Designing a nanobody against an Omnitrophota cytotoxin

The surface this nanobody covers consists of a strand near the start of the target chain and the helices beside it, where hydrophobic side chains lie among charged ones. The target is a cytotoxin from an unclassified Candidatus Omnitrophota bacterium, and the sequence used may be a single domain of it.

Target sequence: MIKRIILADPLKKKLKDKKALPQQVKEKFCWCIERLFENDNRPSLRNKKIQGTENYWEFSITMNYRCVYRKDQDTAFILEIGKHEDVF

Starting nanobody sequence: QVQLVESGGRLVQTGGSLRLSCAASGDISSLDMNGWFRQAPGKEREFVAAINLILGITYYADSVAGRFTISRDNAKNTVALQMNSLKPEDTAIYYCAADDVWTLSDEYDYWGQGTQVTVSS

Structure prediction before any mutation:
């Protein structure tokens, strides 16, 4: 169960920038984070481990956007939000 | 370092309203969370409400949801707690708290000195 979330500094800038991400994506990201606090294994979150990595995870925010994070015990380090094709 | 100063605590009657304010100063650019905790005599400190400073998301304890509203004034670096429909069980010292991590636990790094709220029957 995730108890703490740490946002990477570049992501904080992206979230504060009014033009970097669609507002709908920011709002849905907030919804996803709340679900991560409740239960990071929720099916509706579509949370999955990134193939070929040890501790990297992803969840879909919308059809076109996803969030990549690293999980260490009860802490989620949120690394990036971007379009599926742009982040990989 | 971050300094937090609460204000607004006083005696009010059951059913009344009260607005608490928390002013933040110092190295505040790194803060992710700002919120309120309370402690009644003989009880453990409990979460009341918080706002995420990056996205503006608000959080409320079940016991205050629908009665309390947390808000932020970015221009003045203040966070306010509007408390409506007050009950005797809301009597407590209310602490402003802030942290550079997104969490709802009471493990915040920065705390104010507290402001007393007393709700009489």
């Amino acid at each position: 169960m995730i108890k703490r979330i740490i946002l990477a500094d570049p992501l904080k800038k992206k979230l504060k920038d009014k033009k970097a991400l669609p507002q709908q994506v920011k709002e849905k990201f907030c919804w996803c984070i709340e679900r991560l606090f409740e239960n990071d294994n929720r099916p509706s979150l579509r949370n999955k481990k990134i193939q070929g990595t040890e501790n990297y995870w992803e969840f879909s925010i919308t059809m076109n956007y996803r969030c990549v994070y690293r999980k260490d015990q009860d802490t989620a380090f949120i690394l990036e939000i971007g379009k599926h094709e742009d982040v990989f | 370092q971050v300094q937090l100063v609460e204000s607004g605590g006083r005696l009010v009657q059951t059913g009344g309203s009260l607005r608490l304010s928390c002013a933040a100063s110092g190295d505040i650019s790194s803060l992710d969370m700002n919120g309120w905790f309370r402690q009644a005599p003989g009880k453990e400190r409990e979460f009341v409400a918080a706002i995420n400073l990056i996205l503006g998301i608000t959080y409320y304890a079940d016991s205050v949801a629908g009665r309390f509203t947390i808000s932020r004034d970015n221009a003045k670096n203040t966070v306010a707690l509007q408390m409506n429909s007050l009950k005797p069980e809301d009597t407590a010292i209310y602490y402003c708290a802030a942290d550079d991590v997104w969490t709802l636990s009471d493990e915040y790094d920065y705390w104010g000195q507290g402001t007393q709220v007393t709700v009489s029957s």

Residues are numbered sequentially along each chain, without an antibody numbering scheme. All structures are predicted, and every effect comes from comparing computed interfaces rather than from measurement. Each mutation is made in the nanobody, on the best version so far, which we call the working design.

We begin in CDR2 with I54D. The isoleucine rests against the target's L7, L15 and K16. This mutation is predicted to destabilize the complex. The mutant cannot be placed reliably on the target, plausibly because a short, charged side chain is costly to bury against leucines.

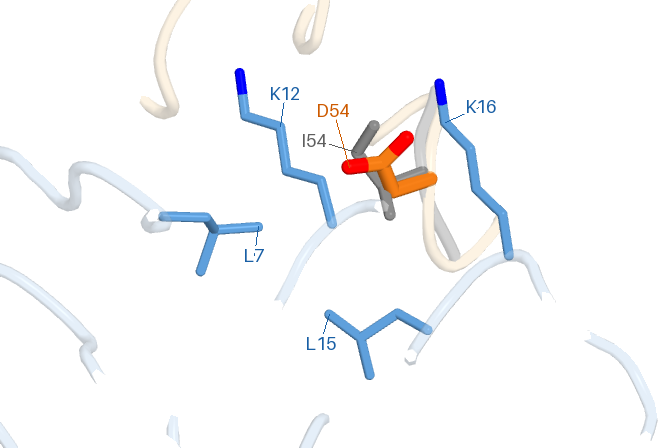
I54D laid onto the earlier design's pose, with the old side chain gray, the new one orange, and target residues L7, K12, L15 and K16 blue. These views use one predicted model apiece and draw its polar contacts as dashes; the text counts only contacts that most of the models share.

I54Q offers the same patch a longer, neutral side chain. The predicted effect is negative, and the binding mode is again uncertain. Since glutamine has no charge, the two results suggest that the loss of hydrophobic packing is what matters. I54 stays.

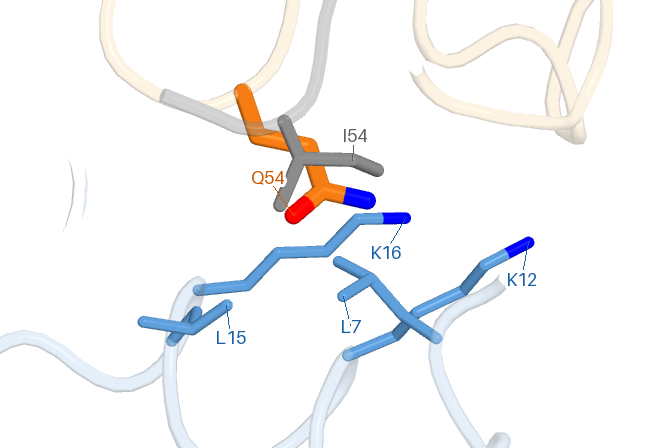
I54Q with the target's L7, K12, L15 and K16.

N52H replaces a CDR2 asparagine that has no consistent contact with the target. The mutant is predicted to bind much more tightly and becomes the working design. The histidine only grazes the target's L7, while the nanobody's I54 gains packing against target K12. The ring may help seat the loop, but these modest contacts do not fully explain so large a gain.

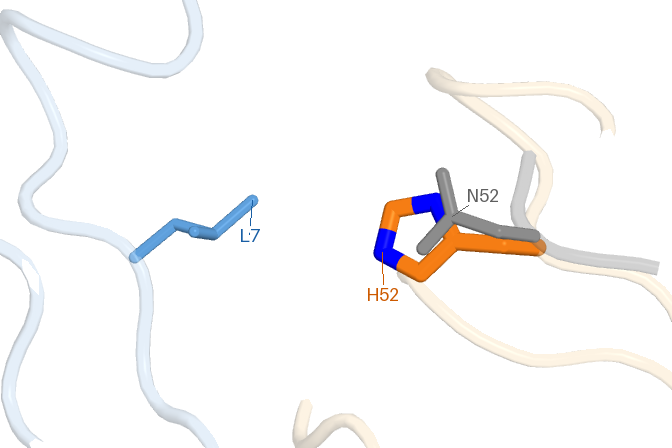
N52H beside the target's L7.

In CDR3, V101D changes a valine that lies on the target's strand residues R4 and I6. Predicted binding is essentially unchanged, so valine is retained. The aspartate keeps that packing and adds a salt bridge to R4, whose benefit may be cancelled by the cost of stripping water from the charges.

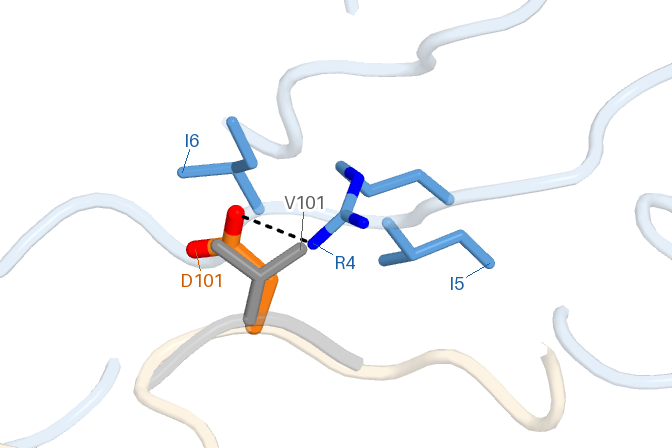
V101D with target residues R4, I5 and I6.

Y59R alters a CDR2 tyrosine that, in the working design, packs against the target's E34 and hydrogen bonds to it. The change is computed to be strongly unfavorable. Arginine bonds to the backbone of E34 and lies against target E38, forming a salt bridge, and the nanobody's I57 and L104 pick up target I33 and F37, respectively. However, its L55 loses target L15, and its W102 loses target L7 and I33. The new interactions seem to come at the expense of more valuable hydrophobic packing.

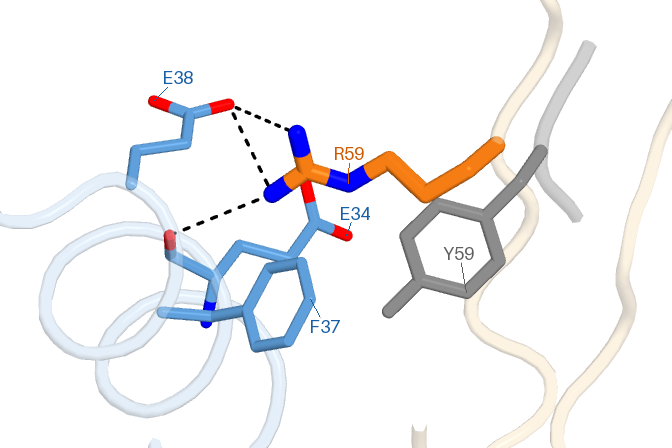
Y59R with the target's E34, F37 and E38.

T103L replaces a CDR3 threonine that hydrogen bonds to the backbone of the target's K3. The predicted effect is neutral, and the mutation is not kept. Leucine only brushes target K3 and R4, but a new salt bridge from the nanobody's E107 to R4 may make up for the lost bond.

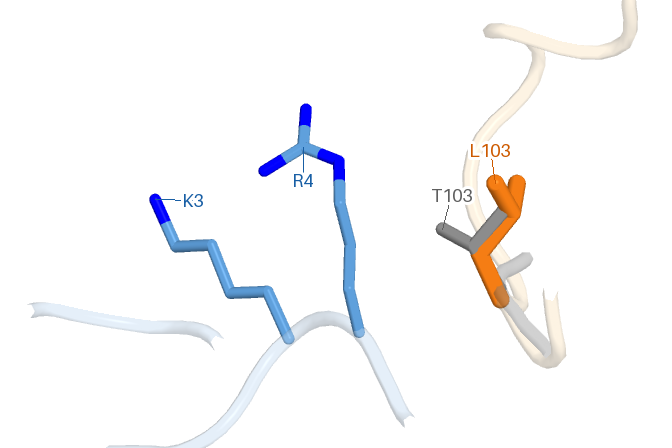
T103L near target residues K3 and R4.

Y59G removes the side chain that meets the target's E34. This is predicted to weaken binding greatly, and no dependable arrangement of the complex emerges. Glycine supplies neither ring nor hydroxyl, and it may also loosen the backbone.

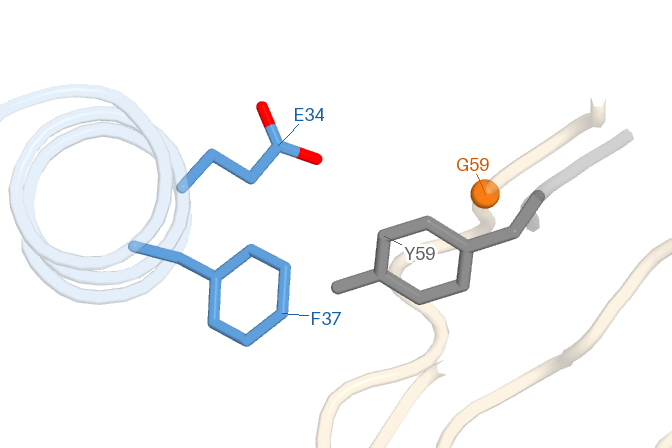
Y59G with the target's E34 and F37.

In CDR1, D32W puts tryptophan in place of an aspartate that forms a salt bridge with the target's K12. The predicted effect is strongly negative, leaving the nanobody's position unresolved. The lost charge pair, the added bulk or both could be responsible.

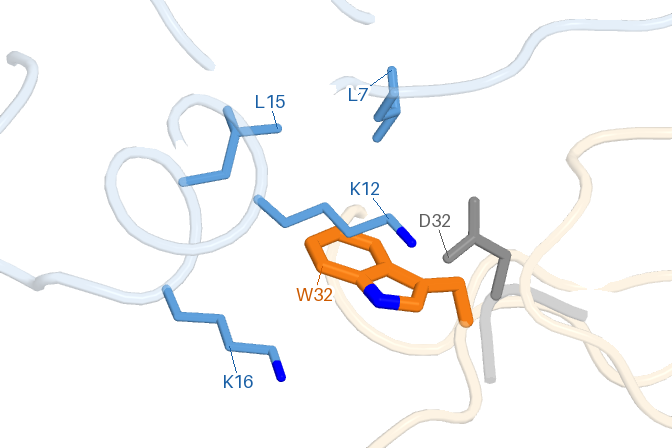
D32W with target residues L7, K12, L15 and K16.

Y59E exchanges the tyrosine lying against target E34 for glutamate. This mutant is predicted to bind far more weakly. Its contacts cannot be assigned with confidence, but repulsion from the target's E34 and E38 may compound the loss of the tyrosine.

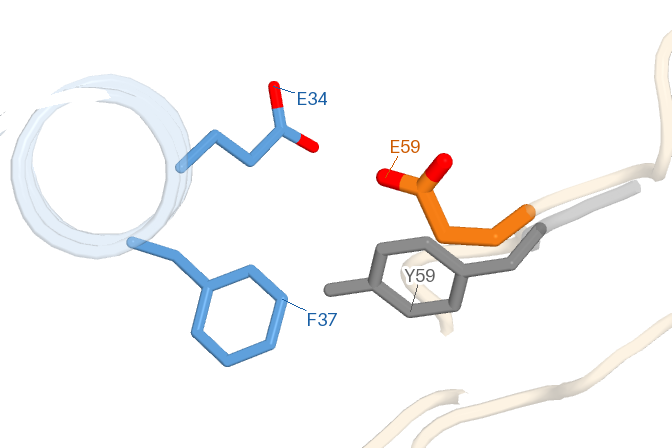
Y59E alongside the target's E34 and F37.

Y59F keeps the ring that rests on target E34 and omits the hydroxyl. It is predicted to destabilize the complex severely, with no trustworthy docking geometry. Because phenylalanine fares as poorly as arginine, glycine and glutamate, the position probably needs a hydrogen-bonding group held just where tyrosine holds it. Y59 remains in the working design.

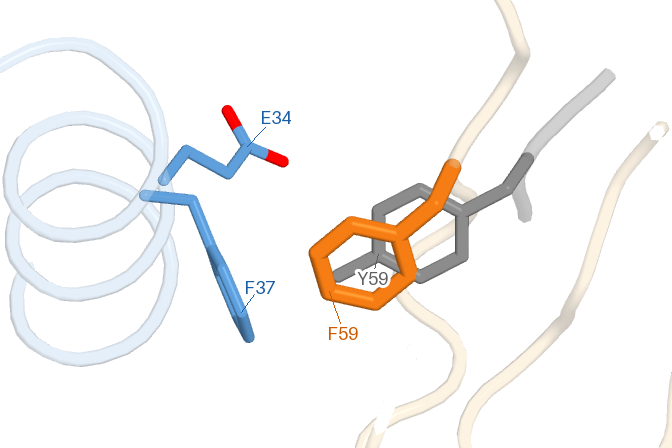
Y59F with target residues E34 and F37.

L55Q changes a CDR2 leucine nestled against L15, F29 and C30 in the target's helices. The mutation is computed to be highly unfavorable. No clear binding mode is found, and a likely cause is that this nonpolar patch offers an amide little in return for the water it gives up.

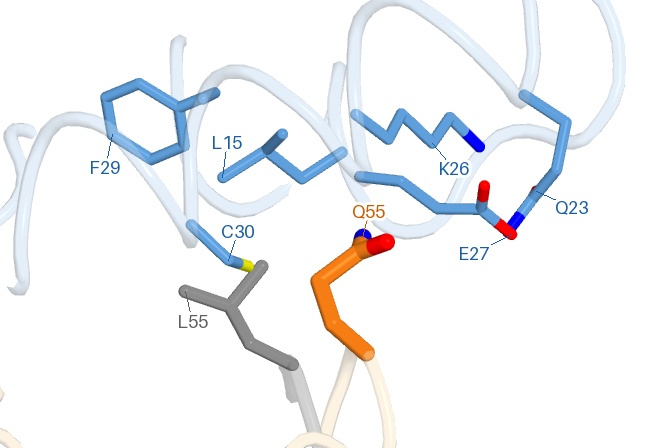
L55Q with surrounding target residues, including L15, F29 and C30.

D100S replaces a CDR3 aspartate in glancing contact with the target's K12. Predicted binding hardly moves, and the working design stands. Serine makes the same faint contact, which suggests that this charge contributes little.

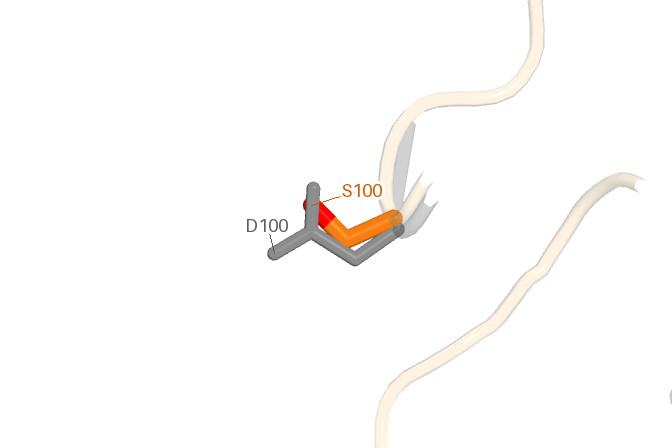
D100S, with no target residue close enough to be drawn.

L55P puts proline in place of the leucine that covers target L15, F29 and C30. It is predicted to weaken binding sharply, and the mutant's placement is unreliable. Like glutamine, proline presumably fails to reproduce leucine's hydrophobic fit, and it may distort the loop as well. Leucine is kept.

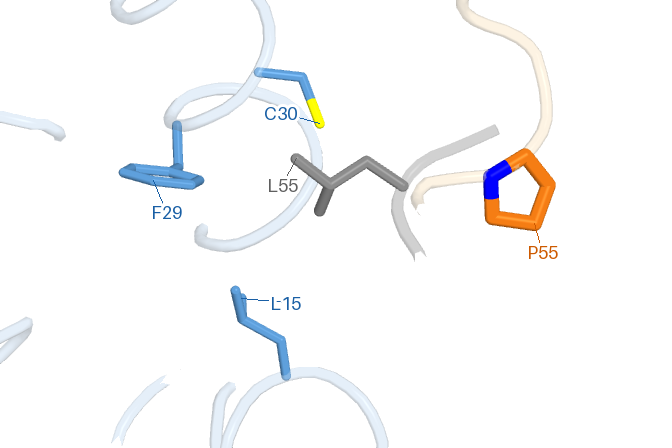
L55P laid onto the earlier design's pose, with the target's L15, F29 and C30.

I57S changes a CDR2 isoleucine that sits against the target's C30. The mutation is predicted to stabilize the complex, and it joins N52H in the working design. Serine still contacts C30, and the nanobody's W102 now reaches that cysteine too. A smaller side chain here may let the neighboring loops settle closer to the helix.

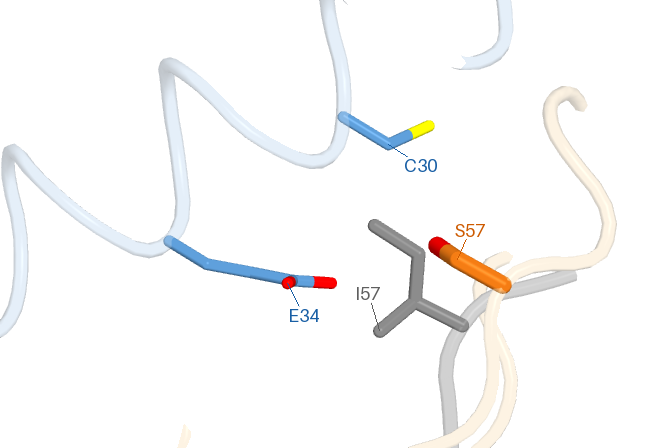
I57S with target residues C30 and E34.

S30G trims a CDR1 serine that just skims the target's K12. The change is computed to be neutral and is left out. Glycine skims K12 in the same way, so the serine side chain appears dispensable.

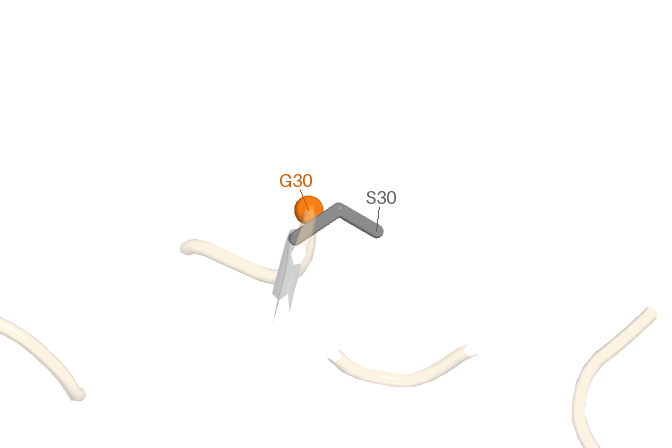
S30G, with no target residue near enough to show.

E107Q removes the charge from a CDR3 glutamate in marginal contact with the target's R4. The mutant is predicted to bind about as tightly as the working design, which keeps its glutamate. Glutamine has no persistent target contact, implying that the original one was worth little.

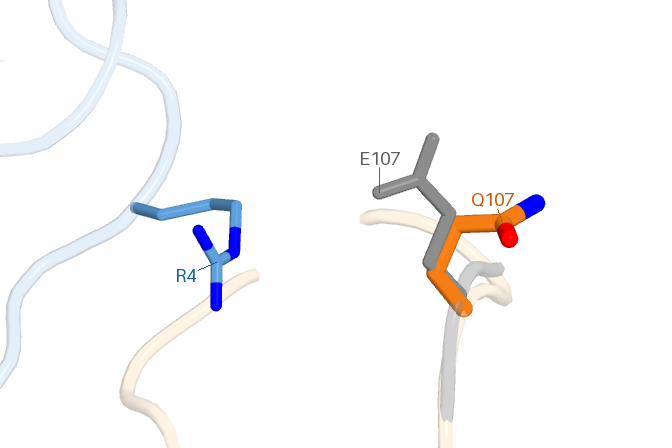
E107Q and the target's R4.

L104F enlarges a CDR3 leucine that makes no regular contact with the target. The predicted effect is positive, and the mutation is adopted. Phenylalanine lies against the target's F37, while the nanobody's W102 gives up its contact with target C30. The new aromatic packing probably outweighs that loss.

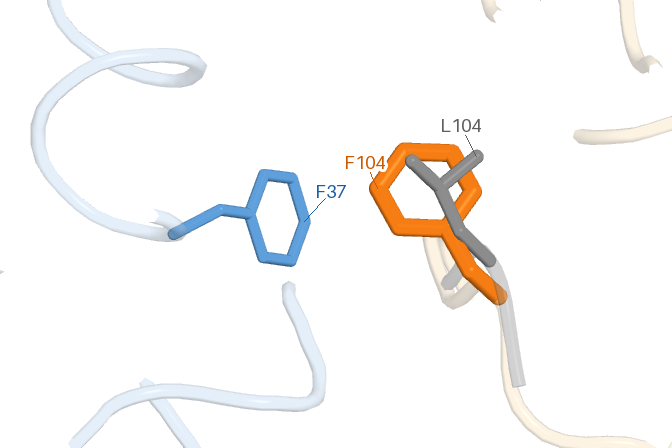
L104F beside the target's F37.

The best design overall is N52H/I57S/L104F. Its interface is modelled with confidence, and it is predicted to bind much more tightly than the starting nanobody.

Final nanobody sequence: QVQLVESGGRLVQTGGSLRLSCAASGDISSLDMNGWFRQAPGKEREFVAAIHLILGSTYYADSVAGRFTISRDNAKNTVALQMNSLKPEDTAIYYCAADDVWTFSDEYDYWGQGTQVTVSS

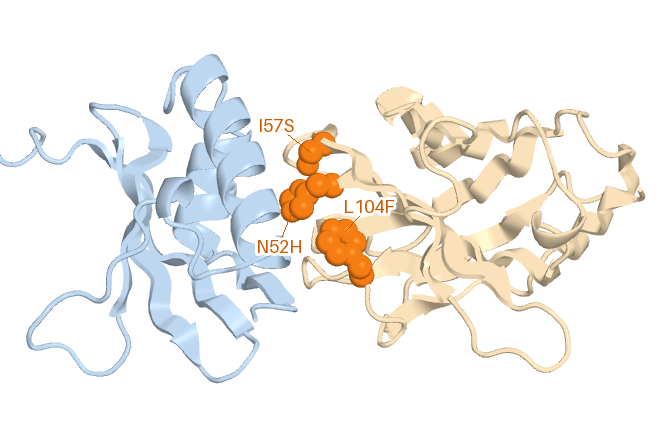
The whole final complex, with the target pale blue, the nanobody pale orange, and the side chains of N52H/I57S/L104F as orange spheres.

For this target, the predictions favor a hydrophobic center with well-placed polar contacts around it. In CDR2, I54 covers the target's K12, L15 and K16, and L55 covers L15, F29 and C30; both positions are best served by sizeable aliphatic side chains. In CDR3, W102 makes a backbone-to-backbone hydrogen bond with target I5 and lies against I5, L7, I33 and F37, though its importance is inferred from contacts alone because it was never mutated. The nanobody's V101 and T103 follow the start of the target chain, and each tolerates the replacement tried. Around this center, the predictions favor aspartate at 32 opposite target K12 and tyrosine at 59 against target E34, although the final model shows that tyrosine packing without its earlier hydrogen bond.

The computed gains come from histidine at 52, a small serine at 57, and an aromatic ring at 104 that reaches target F37. The changes to avoid are polar side chains at 54 or 55, proline at 55, tryptophan at 32, and replacement of the tyrosine at 59. An added salt bridge is no assurance of tighter predicted binding, least of all when hydrophobic packing is lost along the way.